The binding site on the IncN plasmid KikA protein from Burkholderia posed a problem of mixed chemistry: its helices and loops placed hydrophobic side chains beside charged and polar ones, and a nanobody had to accommodate both. All structures and binding effects described here were computed, and none was tested experimentally.

Target sequence: MKIRMLSLAAIVLAAAVSGQAEAKDNNDACGAILCLVGEAMGQGGGRACTPYLAKYFAIQVFHHGFSASRTASARRDFLNQCSSGDPAQKSLIDSRYGSKRDGP

Starting nanobody: QVQLVESGGGLVQAGGSLRLSCAASGYTSSIYLVGWFRQAPGKEREGVAAMAWDTDATLYADSVKGRFTISRDKGKNTVYLQMDSLKPEDTATYYCAADLDTDDPFPYEQWGQGTQVTVSS

Co-folded model of the target and the binder:
Amino acid sequence: MKIRMLSLAAIVLAAAVSGQAEAKDNNDACGAILCLVGEAMGQGGGRACTPYLAKYFAIQVFHHGFSASRTASARRDFLNQCSSGDPAQKSLIDSRYGSKRDGP
Amino acid sequence: QVQLVESGGGLVQAGGSLRLSCAASGYTSSIYLVGWFRQAPGKEREGVAAMAWDTDATLYADSVKGRFTISRDKGKNTVYLQMDSLKPEDTATYYCAADLDTDDPFPYEQWGQGTQVTVSS
Repeated sequence: MKIRMLSLAAIVLAAAVSGQAEAKDNNDACGAILCLVGEAMGQGGGRACTPYLAKYFAIQVFHHGFSASRTASARRDFLNQCSSGDPAQKSLIDSRYGSKRDGP
Repeated sequence: QVQLVESGGGLVQAGGSLRLSCAASGYTSSIYLVGWFRQAPGKEREGVAAMAWDTDATLYADSVKGRFTISRDKGKNTVYLQMDSLKPEDTATYYCAADLDTDDPFPYEQWGQGTQVTVSS
């Protein structure tokens, strides 16, 4: 009879989850930031960083061939799913890695 | 090819300041990042600061944040490290390094010879 329990959890959790989702970070994006900062500081994270780097560099946008600018835009959007990430770190990552077709 | 030459190291008392310079020459349009690194005796080399060549984006190690500033003279191919409020723990050989746009995905392919910074108490 109380079919609204899942809806209530979804609505309240959609409000709280939307608030938490807006405040909550995407772990893949946050991991990519940490790992790419390490690369930029000459201190790559090794094997633990492989899945995060792979996800970041798998973001590739094509428009009559590889599009560096559209790819950089998509990667910037991905990094911004980590709202706790330092804007300076994101900006340096975008500058160095955002338009590269392939990574390490 | 890119060549890097550091200068500006020396002996300074704790609380003092130094400014390191890194002069880049050669095919500098290939530079993505310039970084400052340091290595104290018996320790591993560590990144201190990095700067994107084409933007104002910078990074700092937590241990130097607020005390060190990386900057670049866009009219020259020179990167600076302003080191303020120096501590004995900052004693190390400081290296400038460049991360280049090459087919090699490894970061920081070109390194300077290093300049010594010694901070006395």

Numbering ran sequentially along each chain, without an antibody scheme. In the starting model, binder L33, F37, A57 and L59 covered a patch around target A40, M41 and L92. Binder Y32 and D99 met target R96, while binder T55 and Y108 hydrogen-bonded to target S95 and the A40 backbone, respectively. Each step was compared with the baseline, the best design up to that point.

Step 1 swapped L to D at position 33 and L to F at position 100, and the predicted binding outcome was a large loss. Binder L33, in CDR1, had rested against target A40, L92 and R96, whereas binder L100 had no stable contact. The variant could not be placed reliably. Burying a carboxylate in a largely nonpolar spot was a plausible cause, although neither swap was isolated.

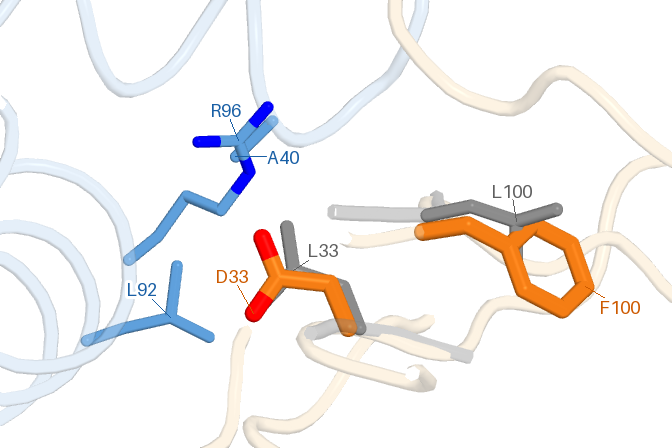
L to D at position 33 and L to F at position 100, overlaid on the baseline pose near target A40, L92 and R96, with old side chains gray, new ones orange and target residues blue. Here and below, any dashes link polar atoms that lie close in one sampled model; the text follows the consensus of the predictions, so the two can differ.

With T to D at position 102 in step 2, engagement was predicted to be roughly preserved. This CDR3 threonine had only grazed target K100, and the aspartate found no lasting partner despite its complementary charge. The swap was not kept.

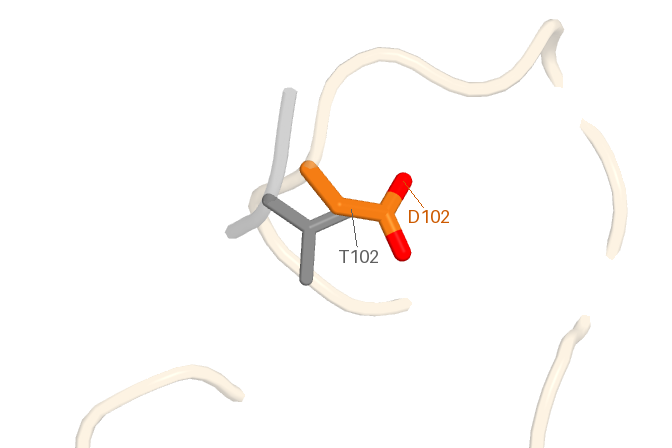
T to D at position 102, with no target residue near enough to draw.

Step 3 combined L to W at position 59 with Y to H at position 108, giving a much weaker predicted binder. Binder L59, in CDR2, had contacted target M41, Q89 and L92, and binder Y108, in CDR3, had lain against target A40 and G42. No dependable complex emerged. Tryptophan may have crowded its site, or the shorter histidine may have missed the backbone hydrogen bond.

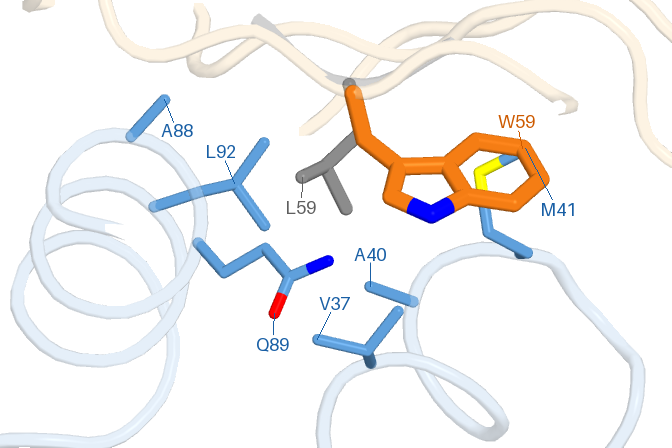
L to W at position 59, overlaid on the baseline pose near target M41, Q89 and L92.

In step 4, with D to E at position 101 and Y to F at position 108, modelled engagement faded sharply. Binder D101 had merely brushed target K100, while phenylalanine lacked the hydroxyl that presumably bonded to target A40. The new pose was uncertain, and either swap could have contributed.

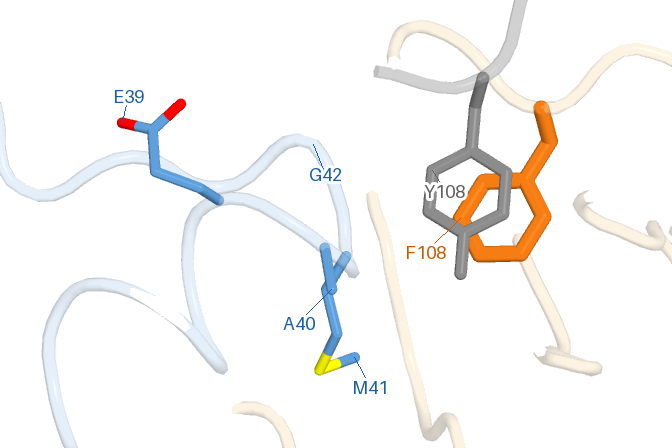
Y to F at position 108 beside target E39, A40, M41 and G42.

For step 5, T to M at position 58 with Y to F at position 108, the computed outcome was a loss. Binder T58 had been only marginally in contact with target A88 and L92, and the variant had no well-defined placement. Suspicion again fell on the missing hydroxyl, although its effect was not separated from that of methionine.

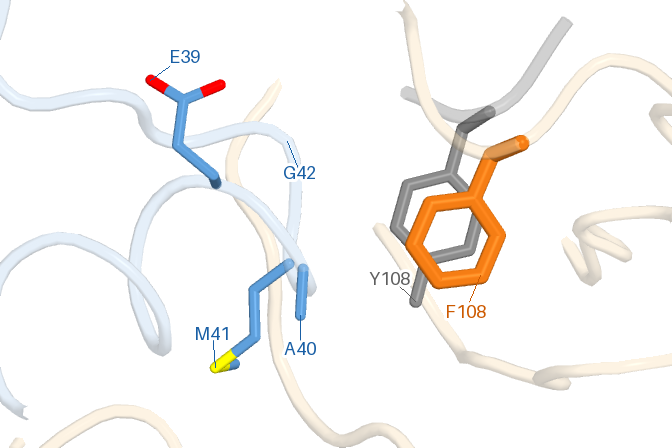
Y to F at position 108, with target residues E39 through G42.

When the binder took on A to Y at position 52 and P to G at position 107 in step 6, predicted engagement was severely impaired. Binder A52 had lightly touched target L92 and S95, as binder P107 had target E39. The new contacts could not be established. Tyrosine may have been too large beside the target helix, and glycine may have loosened CDR3.

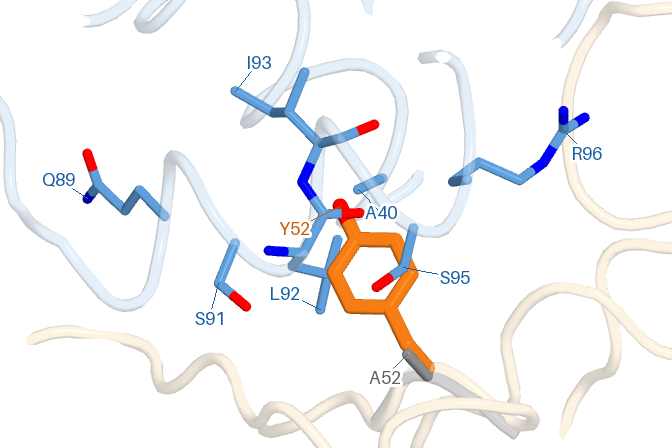
A to Y at position 52, overlaid on the baseline pose near target L92, S95 and R96.

Versus the baseline, the step 7 variant, L to A at position 33 with Y to F at position 108, was predicted to bind much more weakly. No reliable pose was found. Alanine probably could not span target A40, L92 and R96 as leucine had, but the tyrosine hydroxyl was removed at the same time.

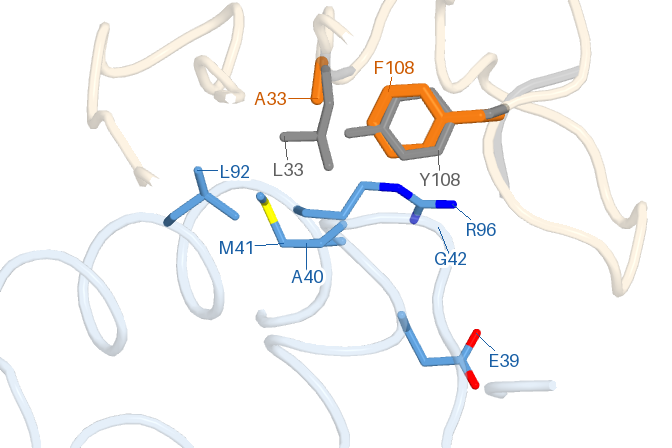
L to A at position 33 and Y to F at position 108, overlaid on the baseline pose near target A40, G42, L92 and R96.

Step 8 introduced M to F at position 51 and Y to D at position 108, and computed engagement fell steeply. Binder M51 had scarcely reached target L92. Aspartate removed the ring covering target A40 and G42 and may have been repelled by nearby E39, though the paired swaps and unresolved pose left the cause open.

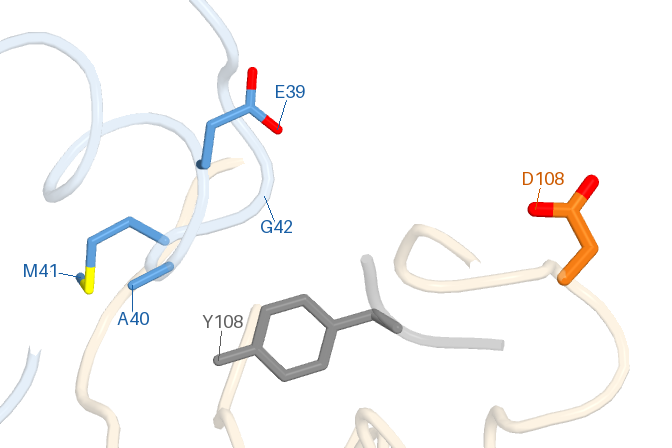
Y to D at position 108, overlaid on the baseline pose near target E39, A40 and G42.

The predicted outcome of step 9, L to V at position 59 alone, was a gain. Valine kept leucine's contacts with target M41, Q89 and L92 and added target V37. Binder A52 also settled against target L92, and binder D54 hydrogen-bonded to target S95. The shorter hydrophobic side chain may have let CDR2 sit closer. This variant became the baseline.

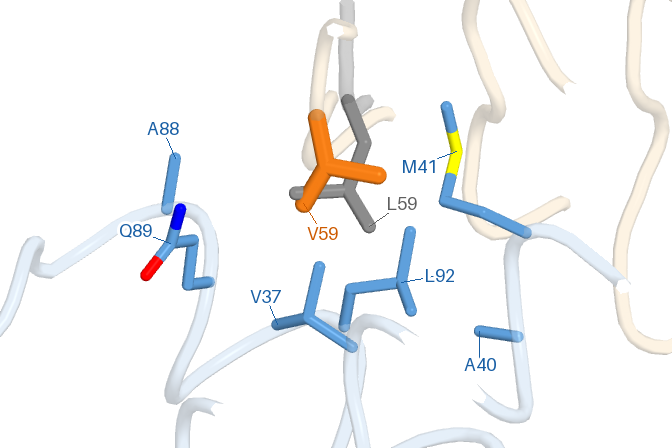
L to V at position 59 among target V37, M41, Q89 and L92.

With Y to W at position 32 and T to P at position 55 in step 10, engagement was expected to be greatly impaired. In the baseline, binder Y32 lay against target R96 and K100, and binder T55 bonded to target S95. The variant's placement was unreliable. Proline could donate no hydrogen bond and tryptophan added bulk, so either might have been responsible.

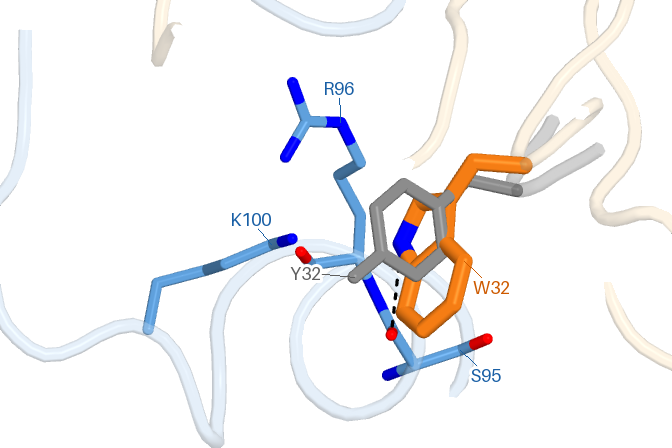
Y to W at position 32 near target S95, R96 and K100.

Step 11, Y to I at position 108 alone, gave a far weaker predicted binder. Tyrosine had both covered target A40 and bonded to its backbone, whereas isoleucine yielded no convincing pose. Hydrophobicity alone apparently could not replace a long aromatic side chain with a polar tip.

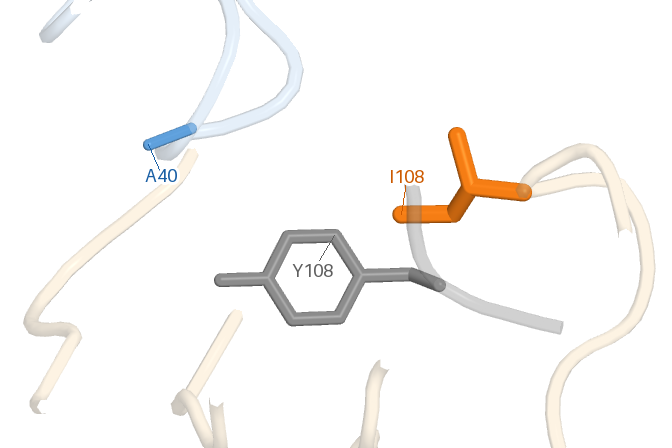
Y to I at position 108, overlaid on the baseline pose beside target A40.

In step 12, with Y to E at position 32 and D to Q at position 99, modelled engagement intensified greatly. Binder E32 still lay against target R96 and now formed salt bridges with both R96 and K100. Binder Q99 gave up aspartate's salt bridge to R96 but hydrogen-bonded to target R96, Y97 and the E39 backbone. Elsewhere, binder T55 packed against target S95, the binder P105 backbone bonded to target R96, and binder F106 reached target L36, while the A52 and D54 contacts from step 9 disappeared. In effect, a negative charge moved from CDR3 to CDR1, where it could serve two basic residues. That suggested a joint benefit, and neither swap could be credited alone. Both were carried forward.

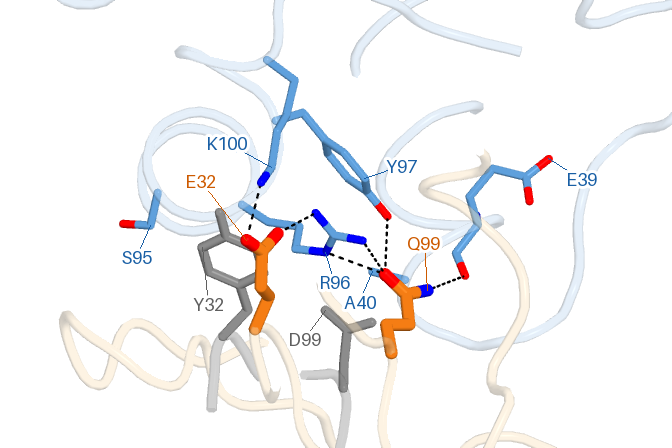
Y to E at position 32 and D to Q at position 99 near target E39, R96, Y97 and K100.

For Y to P at position 108 in step 13, the computed outcome was a large loss. Proline offered neither the aromatic surface that had met target A40 and G42 nor a hydroxyl, and it may have distorted the loop. The complex could not be modelled with confidence.

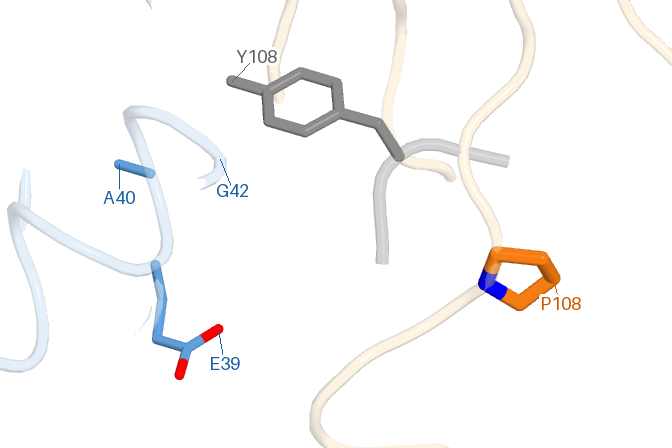
Y to P at position 108, overlaid on the baseline pose near target E39, A40 and G42.

When step 14 brought in P to V at position 105 and P to K at position 107, predicted engagement was enhanced. Binder V105 retained the backbone hydrogen bond to target R96 and the contact with Y97, but not that with G103. Neither residue at binder position 107 held a steady contact, and binder Y108 lost its packing against target G42. The contacts did not explain the gain. Both swaps entered the baseline.

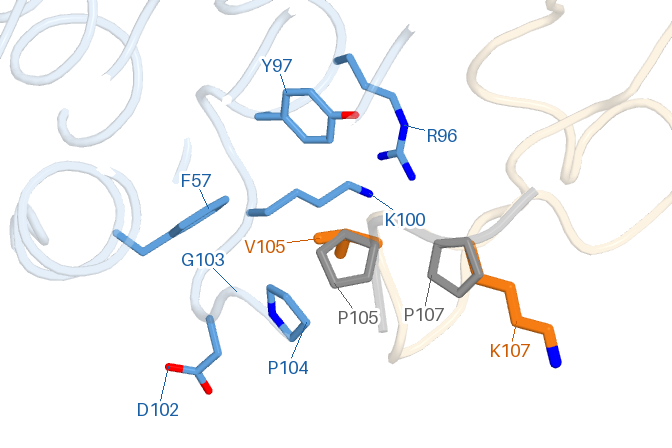
P to V at position 105 and P to K at position 107, with target R96, Y97 and G103.

The step 15 variant, V to Y at position 59 with D to W at position 101, was predicted to be much the weaker binder. Binder D101 by then formed a salt bridge with target K100, which tryptophan could not supply, and tyrosine added bulk where valine had fitted against target M41, Q89 and L92. No trustworthy pose was obtained, and both swaps may have contributed.

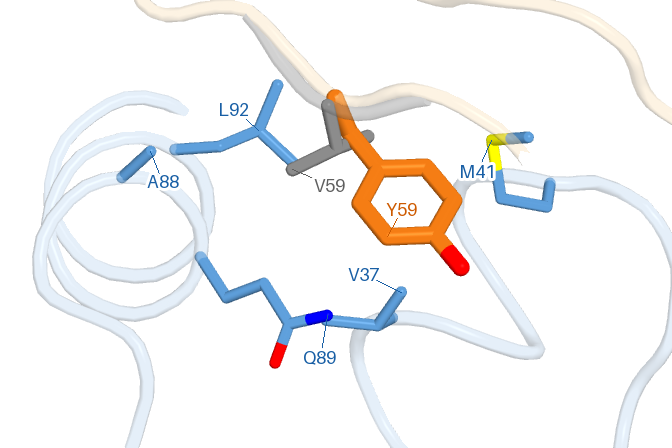
V to Y at position 59, overlaid on the baseline pose near target M41, Q89 and L92.

Step 16 made the swaps L to G at position 33 and Q to H at position 99, and computed engagement faded markedly. Glycine lost leucine's contacts with target A40 and L92 and hardly reached R96. Histidine stayed against target R96 but lacked glutamine's hydrogen bonds to it and Y97. Binder E32 and V105 also lost their bonds to R96, and new contacts to that arginine from binder A52 and Y108 evidently did not compensate.

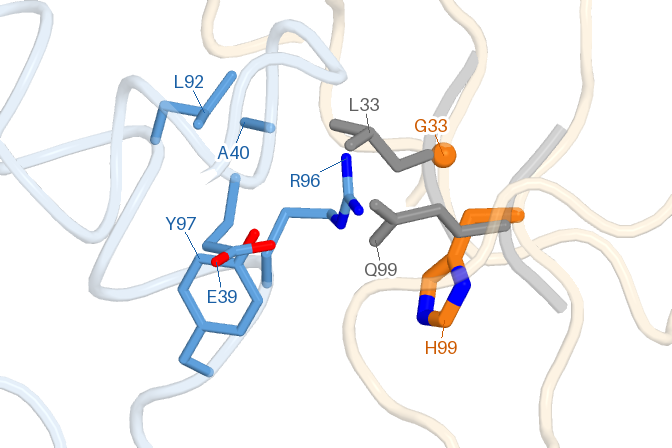
L to G at position 33 and Q to H at position 99 near target A40, L92, R96 and Y97.

In step 17, the predicted outcome for V to Y at position 59 alone was a loss. Tyrosine kept valine's partners, added target V37 and A88, and hydrogen-bonded to target Q89. However, binder L33 and A57 both lost contact with target L92, suggesting that the large ring gained its own contacts by propping its neighbours away.

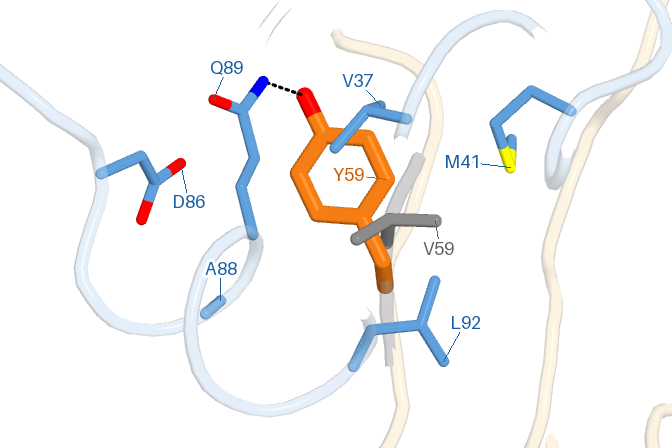
V to Y at position 59 among target V37, M41, A88, Q89 and L92.

The best design overall was that of step 14, which had a confidently modelled interface and was predicted to bind far better than the start. It carried Y to E at position 32, L to V at position 59, D to Q at position 99, P to V at position 105 and P to K at position 107.

Final nanobody: QVQLVESGGGLVQAGGSLRLSCAASGYTSSIELVGWFRQAPGKEREGVAAMAWDTDATVYADSVKGRFTISRDKGKNTVYLQMDSLKPEDTATYYCAAQLDTDDVFKYEQWGQGTQVTVSS

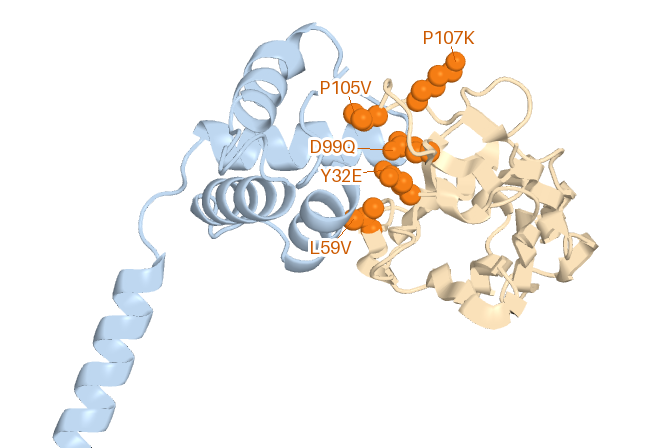
The final complex, with the target pale blue, the binder pale orange and side chains that differ from the start as orange spheres.

The predictions favored compact hydrophobic coverage of target A40, M41 and L92, supplied by binder L33, F37, A57 and V59, with valine preferred to leucine or tyrosine at position 59. Around target R96, Y97 and K100, they favored an acidic residue at binder position 32 paired with a neutral amide at 99. Binder D101 added a salt bridge, T55 bonded to target S95, and binder F106 set an aromatic ring among target L36, L53, F57 and Y97, although their individual contributions were not tested. Binder V105 and K107 were favored as a pair, for unclear reasons. Tyrosine was preferred at position 108, against the target A40 backbone, since every variant lacking it fared worse. The predictions argued against replacing that tyrosine or placing a bulky ring at position 59 and, on the evidence of paired swaps only, against shrinking or charging L33.